An antibody Fv against a bacterial ubiquitin Mut7-C domain-containing protein

The surface covered by our binder was a patchwork of exposed loops, strand residues and a short helix, mixing hydrophobic and acidic side chains with accessible backbone. It belonged to a bacterial ubiquitin Mut7-C domain-containing protein. Every structure and binding outcome here was computed, and none was measured.

The target sequence, possibly a single domain, was: MPIITFNAFSFLQKKLKQKNIAYSNVTMDLAEGTCVSDLILGLGLTPGDVEVVFINGRVSSTNTIIADQDRIALVPHGTPGPYRVLLGFKNKQPDTLPRSE

The starting heavy and light variable domains were: VH: EVQLLESGGGLVQPGGSLRLSCAASGFTSSSPEQSWVRQAPGKGLEWVSSIYTAFNRDYYADSVKGRFTISRDNSKNTLYLQMNSLRAEDTAVYYCAREITRRRRGRRSEIVWGQGTTVTVSS VL: QAVLTQPASLSASPGASASLTCTLRSGLSVGNYIIYWYQQKPGSPPQYLLRYLSDSNKQQGSGVPSRFSGSKDASANAGILLISGLQSEDEADYYCMIRQNNRNVFGGGTKLTVL

This is the structural model for those sequences.
């Protein structure tokens, strides 16, 4: 059972707030085998809502199976460049080295 | 060990309603996914519905969507399936299944199944 | 096209090995899915055997003998359940399952006969 840290940015915060779902530095207990796409859908979002996904500070695909202790960020279209989002995650420094499954 | 016990099955006429229960016993730290799975006589397993703790959202097979409602009562450690507008094709043994972990850090989870409860829809 | 396809039946001799396949439909890649395996004996509920994503991400169910193992055949787009050292008590129905879009999808099941 993965235990993760979740963040959503920009317009995603508004969408999640309207659903009464927390969106900043949220700890979540996920079912084993949950991929990023499953998380997006489970939050009531659509694939079109999310432009970029970061796992542990690195751009990742929506097919990636989420691992225990992953830090996941969802970024919508129109967010200031991915570079600034990456710097925001590096300031929190959970683990910057890549994690393979 | 965790044990699951279903109840509430029986004989009902088409259009009728039943409420299934699945009571859990034993020690568990969390159950991130809980589901109902049915098996018609002589047939394979068919997923019916799931509820996810993280999403507080319910998922249904197309064949039951709009007629069945999954729910849970955490204080009783019990999963429910409300079945309305029952049809002959809903006749099956209904199992509950639950992802169970004893370690909060998500290291080892497994799937536990109940014994099943029989639902027969016949005029 | 079914999401998961399993052969309806398979026979093997005691002491031999059985290789049960679970093939994903075209458009899905087996590498992206955890393959869950369940055993069901006549008159009994299903029991969890194991799950397999990769050699570094797999899990054996509690009390499941080590002669049961999971793998994948990428060229066939299939999950594999291997049962070595077949015993008479392994005669059962075997189901595979994947989670897709937060929905569980079962294969049709394989009846394994040990002759």
């Amino acid at each position: 059972m993965p235990i993760i840290t979740f963040n959503a940015f920009s317009f995603l915060q508004k969408k999640l707030k309207q659903k009464n779902i927390a969106y900043s530095n949220v700890t979540m207990d996920l079912a084993e085998g949950t991929c990023v796409s499953d998380l997006i859908l489970g939050l009531g979002l659509t694939p079109g809502d999310v432009e970029v996904v970061f796992i542990n500070g690195r751009v990742s695909s929506t097919n990636t199976i989420i691992a225990d202790q992953d830090r996941i960020a969802l970024v919508p279209h129109g967010t200031p460049g991915p570079y600034r989002v990456l710097l925001g995650f590096k300031n929190k420094q959970p683990d910057t080295l890549p994690r393979s499954e | 060990e965790v044990q699951l016990l279903e109840s509430g099955g029986g004989l009902v006429q088409p259009g009728g309603s039943l409420r299934l229960s699945c009571a859990a016993s034993g020690f568990t730290s969390s159950s991130p996914e809980q589901s109902w799975v049915r098996q018609a006589p002589g047939k394979g397993l068919e997923w019916v519905s799931s509820i996810y703790t993280a999403f507080n959202r319910d998922y249904y097979a197309d064949s039951v969507k709009g007629r069945f409602t999954i729910s849970r009562d955490n204080s009783k450690n019990t999963l429910y399936l409300q079945m309305n507008s029952l049809r002959a094709e809903d006749t099956a043994v209904y199992y509950c299944a639950r992802e169970i972990t004893r370690r909060r850090r998500g290291r080892r989870s497994e799937i536990v199944w109940g014994q099943g409860t029989t639902v027969t829809v016949s005029s | 096209q079914a999401v998961l396809t399993q052969p309806a039946s398979l026979s093997a001799s005691p002491g031999a090995s059985a290789s049960l396949t679970c093939t994903l439909r075209s458009g899905l890649s087996v590498g992206n899915y955890i393959i869950y395996w369940y055993q069901q004996k006549p008159g009994s509920p299903p029991q969890y055997l194991l799950r397999y994503l990769s050699d570094s991400n797999k899990q054996q169910g509690s009390g499941v003998p080590s002669r049961f193992s999971g793998s994948k055949d990428a060229s066939a787009n299939a999950g594999i359940l291997l049962i070595s050292g077949l015993q008479s008590e392994d005669e059962a129905d075997y189901y595979c399952m994947i989670r897709q879009n937060n929905r569980n999808v079962f294969g049709g099941g394989t009846k394994l006969t040990v002759l």

Numbering runs sequentially along each chain, without an antibody scheme. Binder residues are marked heavy or light, and each trial began from the best design so far, the working design.

Trial 1. We began with four heavy mutations: S to W at position 30, F to H at 55, E to M at 99 and R to Y at 104. Their predicted effect on binding was detrimental. The binder sat differently, with heavy W30 leaving target M1 for M28, G42 and L43. Heavy H55 gave up the phenylalanine's contacts with target L30, L39 and G42 for A31, T34 and D38, and heavy M99 lost a hydrogen bond to the target E32 backbone. No single mutation could take the blame.

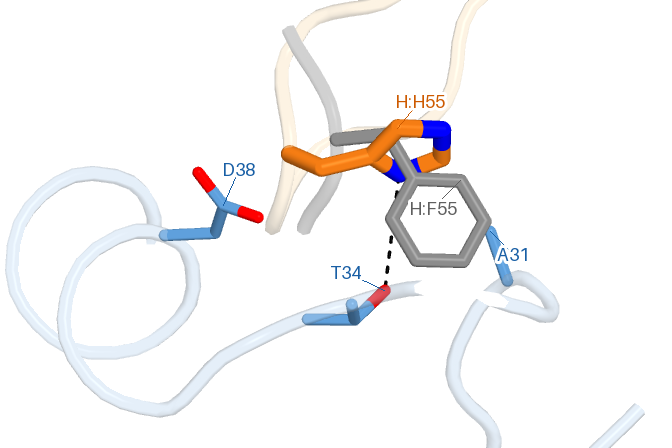
Heavy F to H at 55 with target A31, T34 and D38, the old binder laid onto the new pose, shows the old side chain gray, the new orange and the target blue. The close-ups each come from a single predicted structure, whose polar contacts are dashed; the text counts only contacts that most of the models share.

Trial 2. When heavy A to H at position 54, E to M at 99 and G to L at 106 were introduced with light R to K at 51, predicted binding declined. Light K51 kept the salt bridge to target E32. Heavy M99 removed a negative charge near that glutamate but lost the hydrogen bond to its backbone, possibly a poor exchange, though the mutations were not separated.

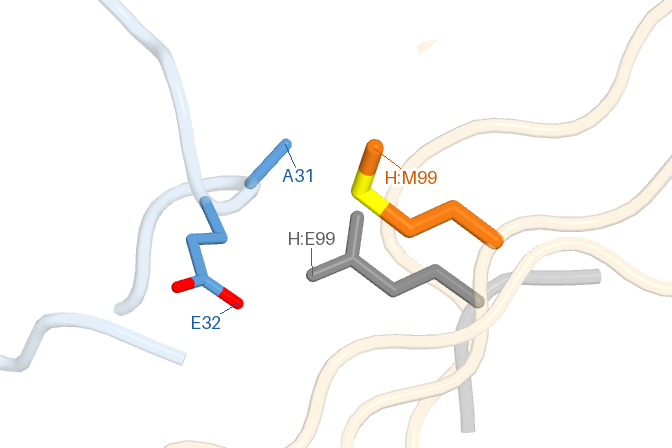
Heavy E to M at 99 appears with target A31 and E32.

Trial 3. With heavy R to W at position 105, modelled affinity sank below that of the working design. The arginine had only grazed target I3 and D68, and the tryptophan found no lasting partner. Heavy R107 gained a salt bridge to target D68, so the contacts did not readily explain the decline.

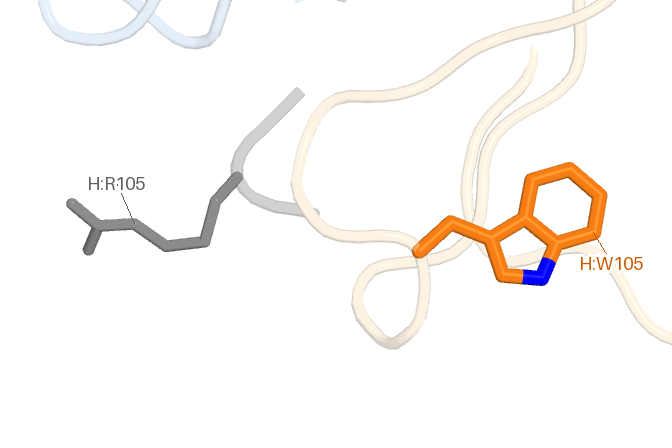
Heavy R to W at 105 is shown with the old binder laid onto the new pose.

Trial 4. For the variant with heavy A to Y at position 54, E to R at 99 and R to H at 105, plus light N to R at 57, computed binding strength shrank sharply. The binder could not be placed reliably. Of the replaced residues, only heavy E99 had made substantial contact, with target A31 and E32, making its loss one suspect.

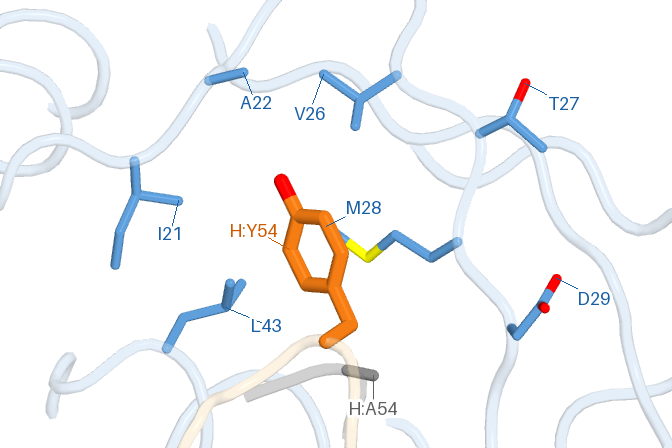
Heavy A to Y at 54 appears with target residues including M28, D29 and L43.

Trial 5. Next came heavy A to K at position 54, F to M at 55, R to M at 57 and Y to I at 59. The predicted effect was strongly detrimental, and no dependable binding arrangement emerged. Removing both the heavy F55 ring and the heavy R57 hydrogen bond to target L41 may have loosened CDR-H2 from the helix.

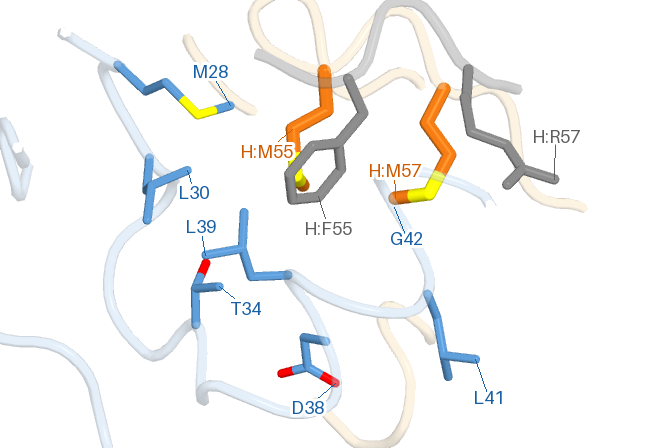
Heavy F to M at 55 and R to M at 57 appear with target L30, L39, L41 and G42.

Trial 6. When heavy R to M at position 107 joined light I to T at 34, R to Y at 99 and N to Y at 102, expected binding fell steeply. Light R99 and N102 had hydrogen-bonded to the target backbone at E32 and D38. Bulky tyrosines might not reproduce that geometry, but the new structure was too uncertain to tell.

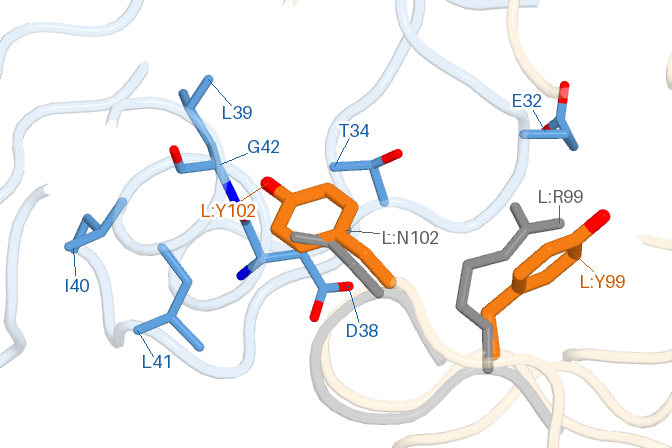
Light N to Y at 102 and R to Y at 99, laid onto the earlier pose, appear with target E32, T34 and D38.

Trial 7. With heavy S to P at position 109, predicted affinity dropped below that of the working design. The serine had brushed target M1 and E32. Proline rested against E32, while heavy R57 lost its hydrogen bond to target L41. Proline's rigid backbone may have constrained CDR-H3 unhelpfully. The starting sequence remained our working design.

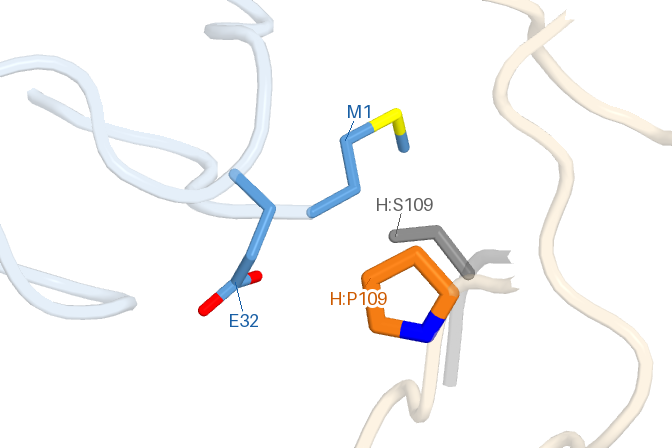
Heavy S to P at 109 appears with target M1 and E32.

Trial 8. For the variant with heavy A to S at position 54 and light S to N at 29, N to D at 32 and I to V at 34, predicted binding strength grew. Where alanine had hardly reached the target, heavy S54 met M28 and hydrogen-bonded to the D29 backbone. Light V34 kept target G33 and added I65, while light positions 29 and 32 stayed peripheral. Heavy S30 gained a hydrogen bond to target D29, and heavy R57 moved its backbone bond from target L41 to G42. The credit belonged to the group, and all four mutations were carried forward.

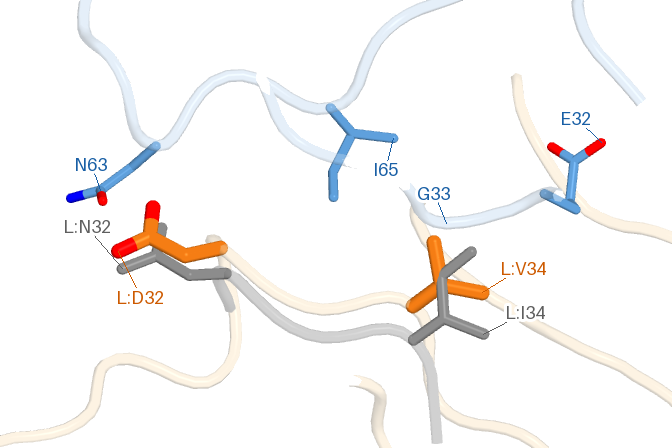
Light I to V at 34 and N to D at 32 appear with target E32, G33, N63 and I65.

Trial 9. The computed effect of light Y to F at position 36 on binding was favorable. Tyrosine had hydrogen-bonded to the target E32 backbone, whereas phenylalanine simply lay against that residue. Heavy S109 also gained a bond to the target M1 backbone. Burying a hydroxyl costs its interactions with water, and perhaps this one had not repaid the cost. The mutation was kept.

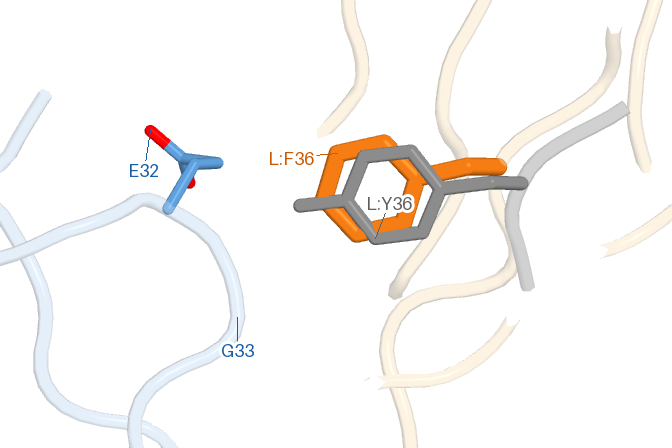
Light Y to F at 36 appears with target E32 and G33.

Trial 10. When heavy S to F at position 29 was introduced, predicted binding held about steady. Neither side chain engaged the target consistently, so the ring apparently had little to offer. The working design kept its serine.

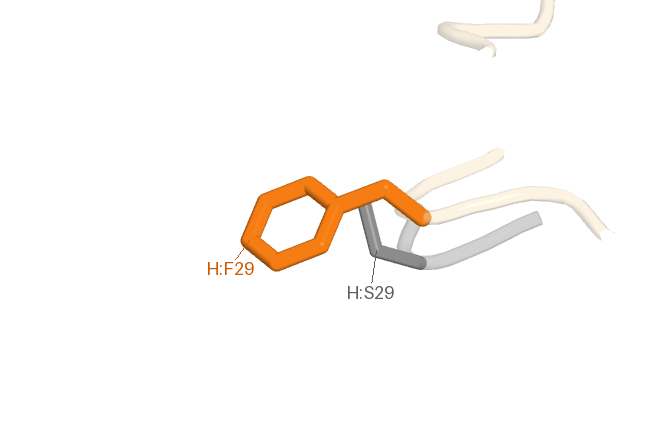
Heavy S to F at 29 is shown in close-up.

Trial 11. With heavy Q to M at position 34, Y to I at 52 and I to V at 100, plus light Q to H at 100, modelled affinity rose above that of the working design. None of the new side chains made firm target contact, and heavy I52 lost the tyrosine's contact with target A31. Elsewhere, heavy F55 gained target D38 and light R99 gained target T34, suggesting an indirect benefit through loop positioning. All four mutations went forward.

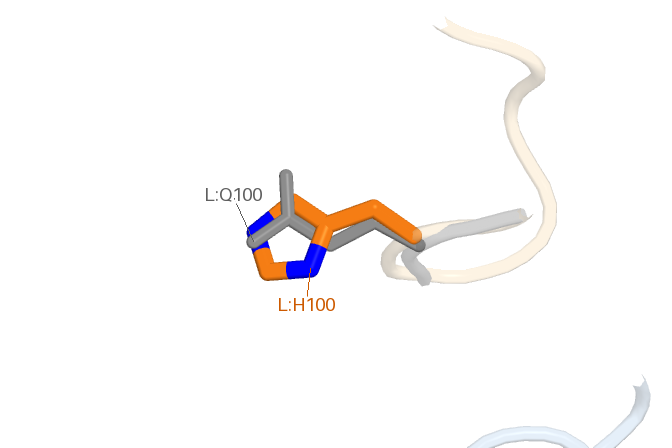
Light Q to H at 100 is shown in close-up.

Trial 12. For heavy F to M at position 55, expected binding strength shrank. The ring had spanned target M28, L30, D38, L39 and G42, but methionine retained only L39 and G42. A flexible hydrophobic chain apparently could not cover this patch as a broad ring did.

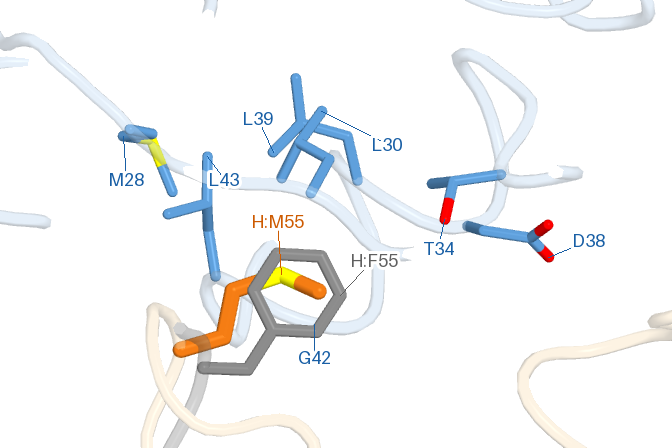
Heavy F to M at 55 appears with target M28, L30, D38, L39 and G42.

Trial 13. This trial combined heavy F to T at position 55 and R to N at 107 with light R to F at 99 and N to R at 102. The predicted effect was severely detrimental, leaving the binder's position uncertain. Besides the ring, it removed the heavy R107 salt bridge to target D68 and replaced light residues bonded to the target backbone at E32 and D38. Any of these could have mattered.

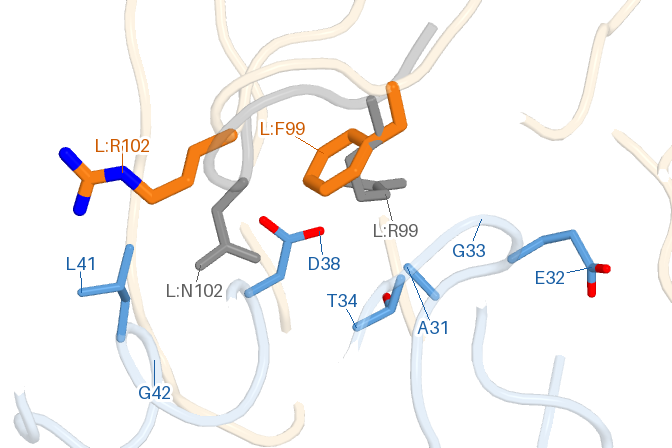
Light R to F at 99 and N to R at 102 appear with target E32, G33, T34 and D38.

Trial 14. When heavy R to I at position 57 and E to V at 99 came in with light F to R at 36 and N to L at 101, computed binding declined greatly. The old residues had held target G42, E32 and D38, largely through backbone hydrogen bonds. Disturbing that network was a plausible cause, although no trustworthy structure was available to check.

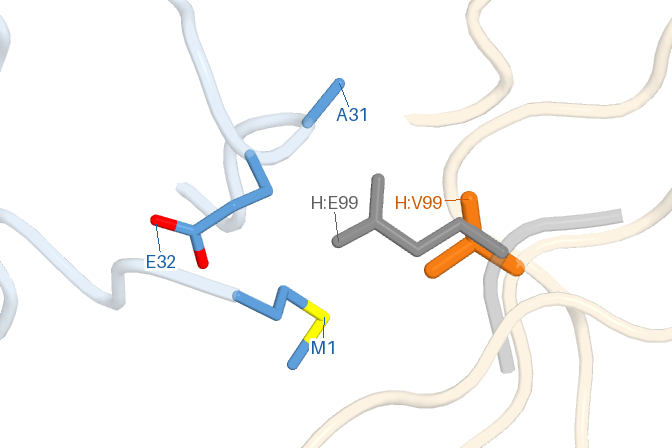
Heavy E to V at 99, laid onto the earlier pose, appears with target M1, A31 and E32.

Trial 15. With heavy F to S at position 55, predicted affinity sank far below that of the working design. Serine touched only target G42. Heavy S54 and light N101 also lost their hydrogen bonds to target D29 and D38, and light R99 slipped off target T34. The ring therefore seemed to help seat both chains.

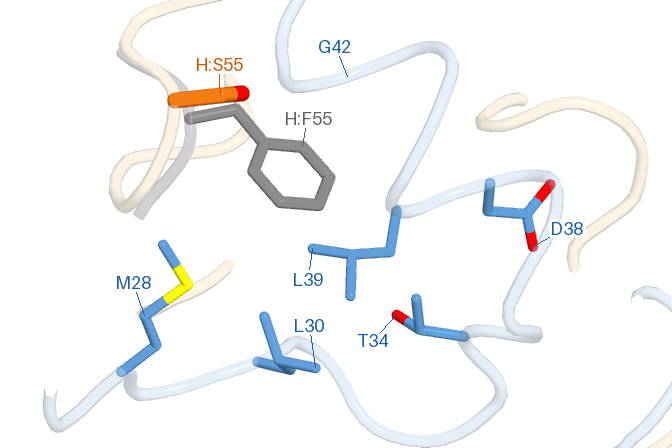
Heavy F to S at 55 appears with target M28, L30, D38, L39 and G42.

Trial 16. For heavy R to K at position 57, modelled binding strength persisted at about the same level. Lysine still lay against target G42 without the backbone hydrogen bond, and heavy S54 picked up target M28. That bond seemed dispensable or compensated for, and the working design kept its arginine.

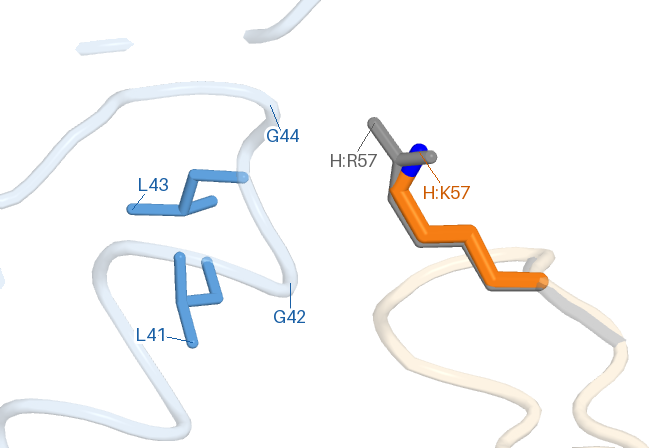
Heavy R to K at 57 appears with target L41, G42, L43 and G44.

The best design overall came from trial 11 and carried the mutations of trials 8, 9 and 11. It had a confidently modelled interface and was predicted to bind far better than the start.

Its sequence was: VH: EVQLLESGGGLVQPGGSLRLSCAASGFTSSSPEMSWVRQAPGKGLEWVSSIITSFNRDYYADSVKGRFTISRDNSKNTLYLQMNSLRAEDTAVYYCAREVTRRRRGRRSEIVWGQGTTVTVSS VL: QAVLTQPASLSASPGASASLTCTLRSGLNVGDYVIFWYQQKPGSPPQYLLRYLSDSNKQQGSGVPSRFSGSKDASANAGILLISGLQSEDEADYYCMIRHNNRNVFGGGTKLTVL

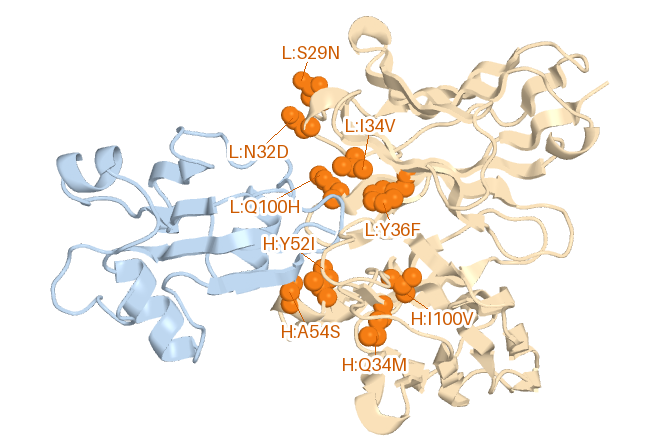
The whole final complex shows the target pale blue, the binder pale orange and side chains that differ from the start as orange spheres.

So what did this target want? Most clearly, the predictions favored phenylalanine at heavy 55, spread over target M28, L30 and the helix. Beside target E32, they preferred phenylalanine to tyrosine at light 36. A small polar serine at heavy 54 and a compact valine at light 34 suited target D29 and I65, though these arrived as part of a group.

The favored design also kept a polar network: heavy E99 and light R99 on the target E32 backbone, light N101 and N102 at target D38, and arginines at light 51 and heavy 107 pairing with target E32 and D68. These positions were only changed in combinations, so their individual worth remained uncertain. Heavy 57 accepted either arginine or lysine. The predictions argued against giving up the heavy 55 ring, placing tryptophan at heavy 105 or proline at heavy 109, and replacing several hydrogen-bonding residues at once.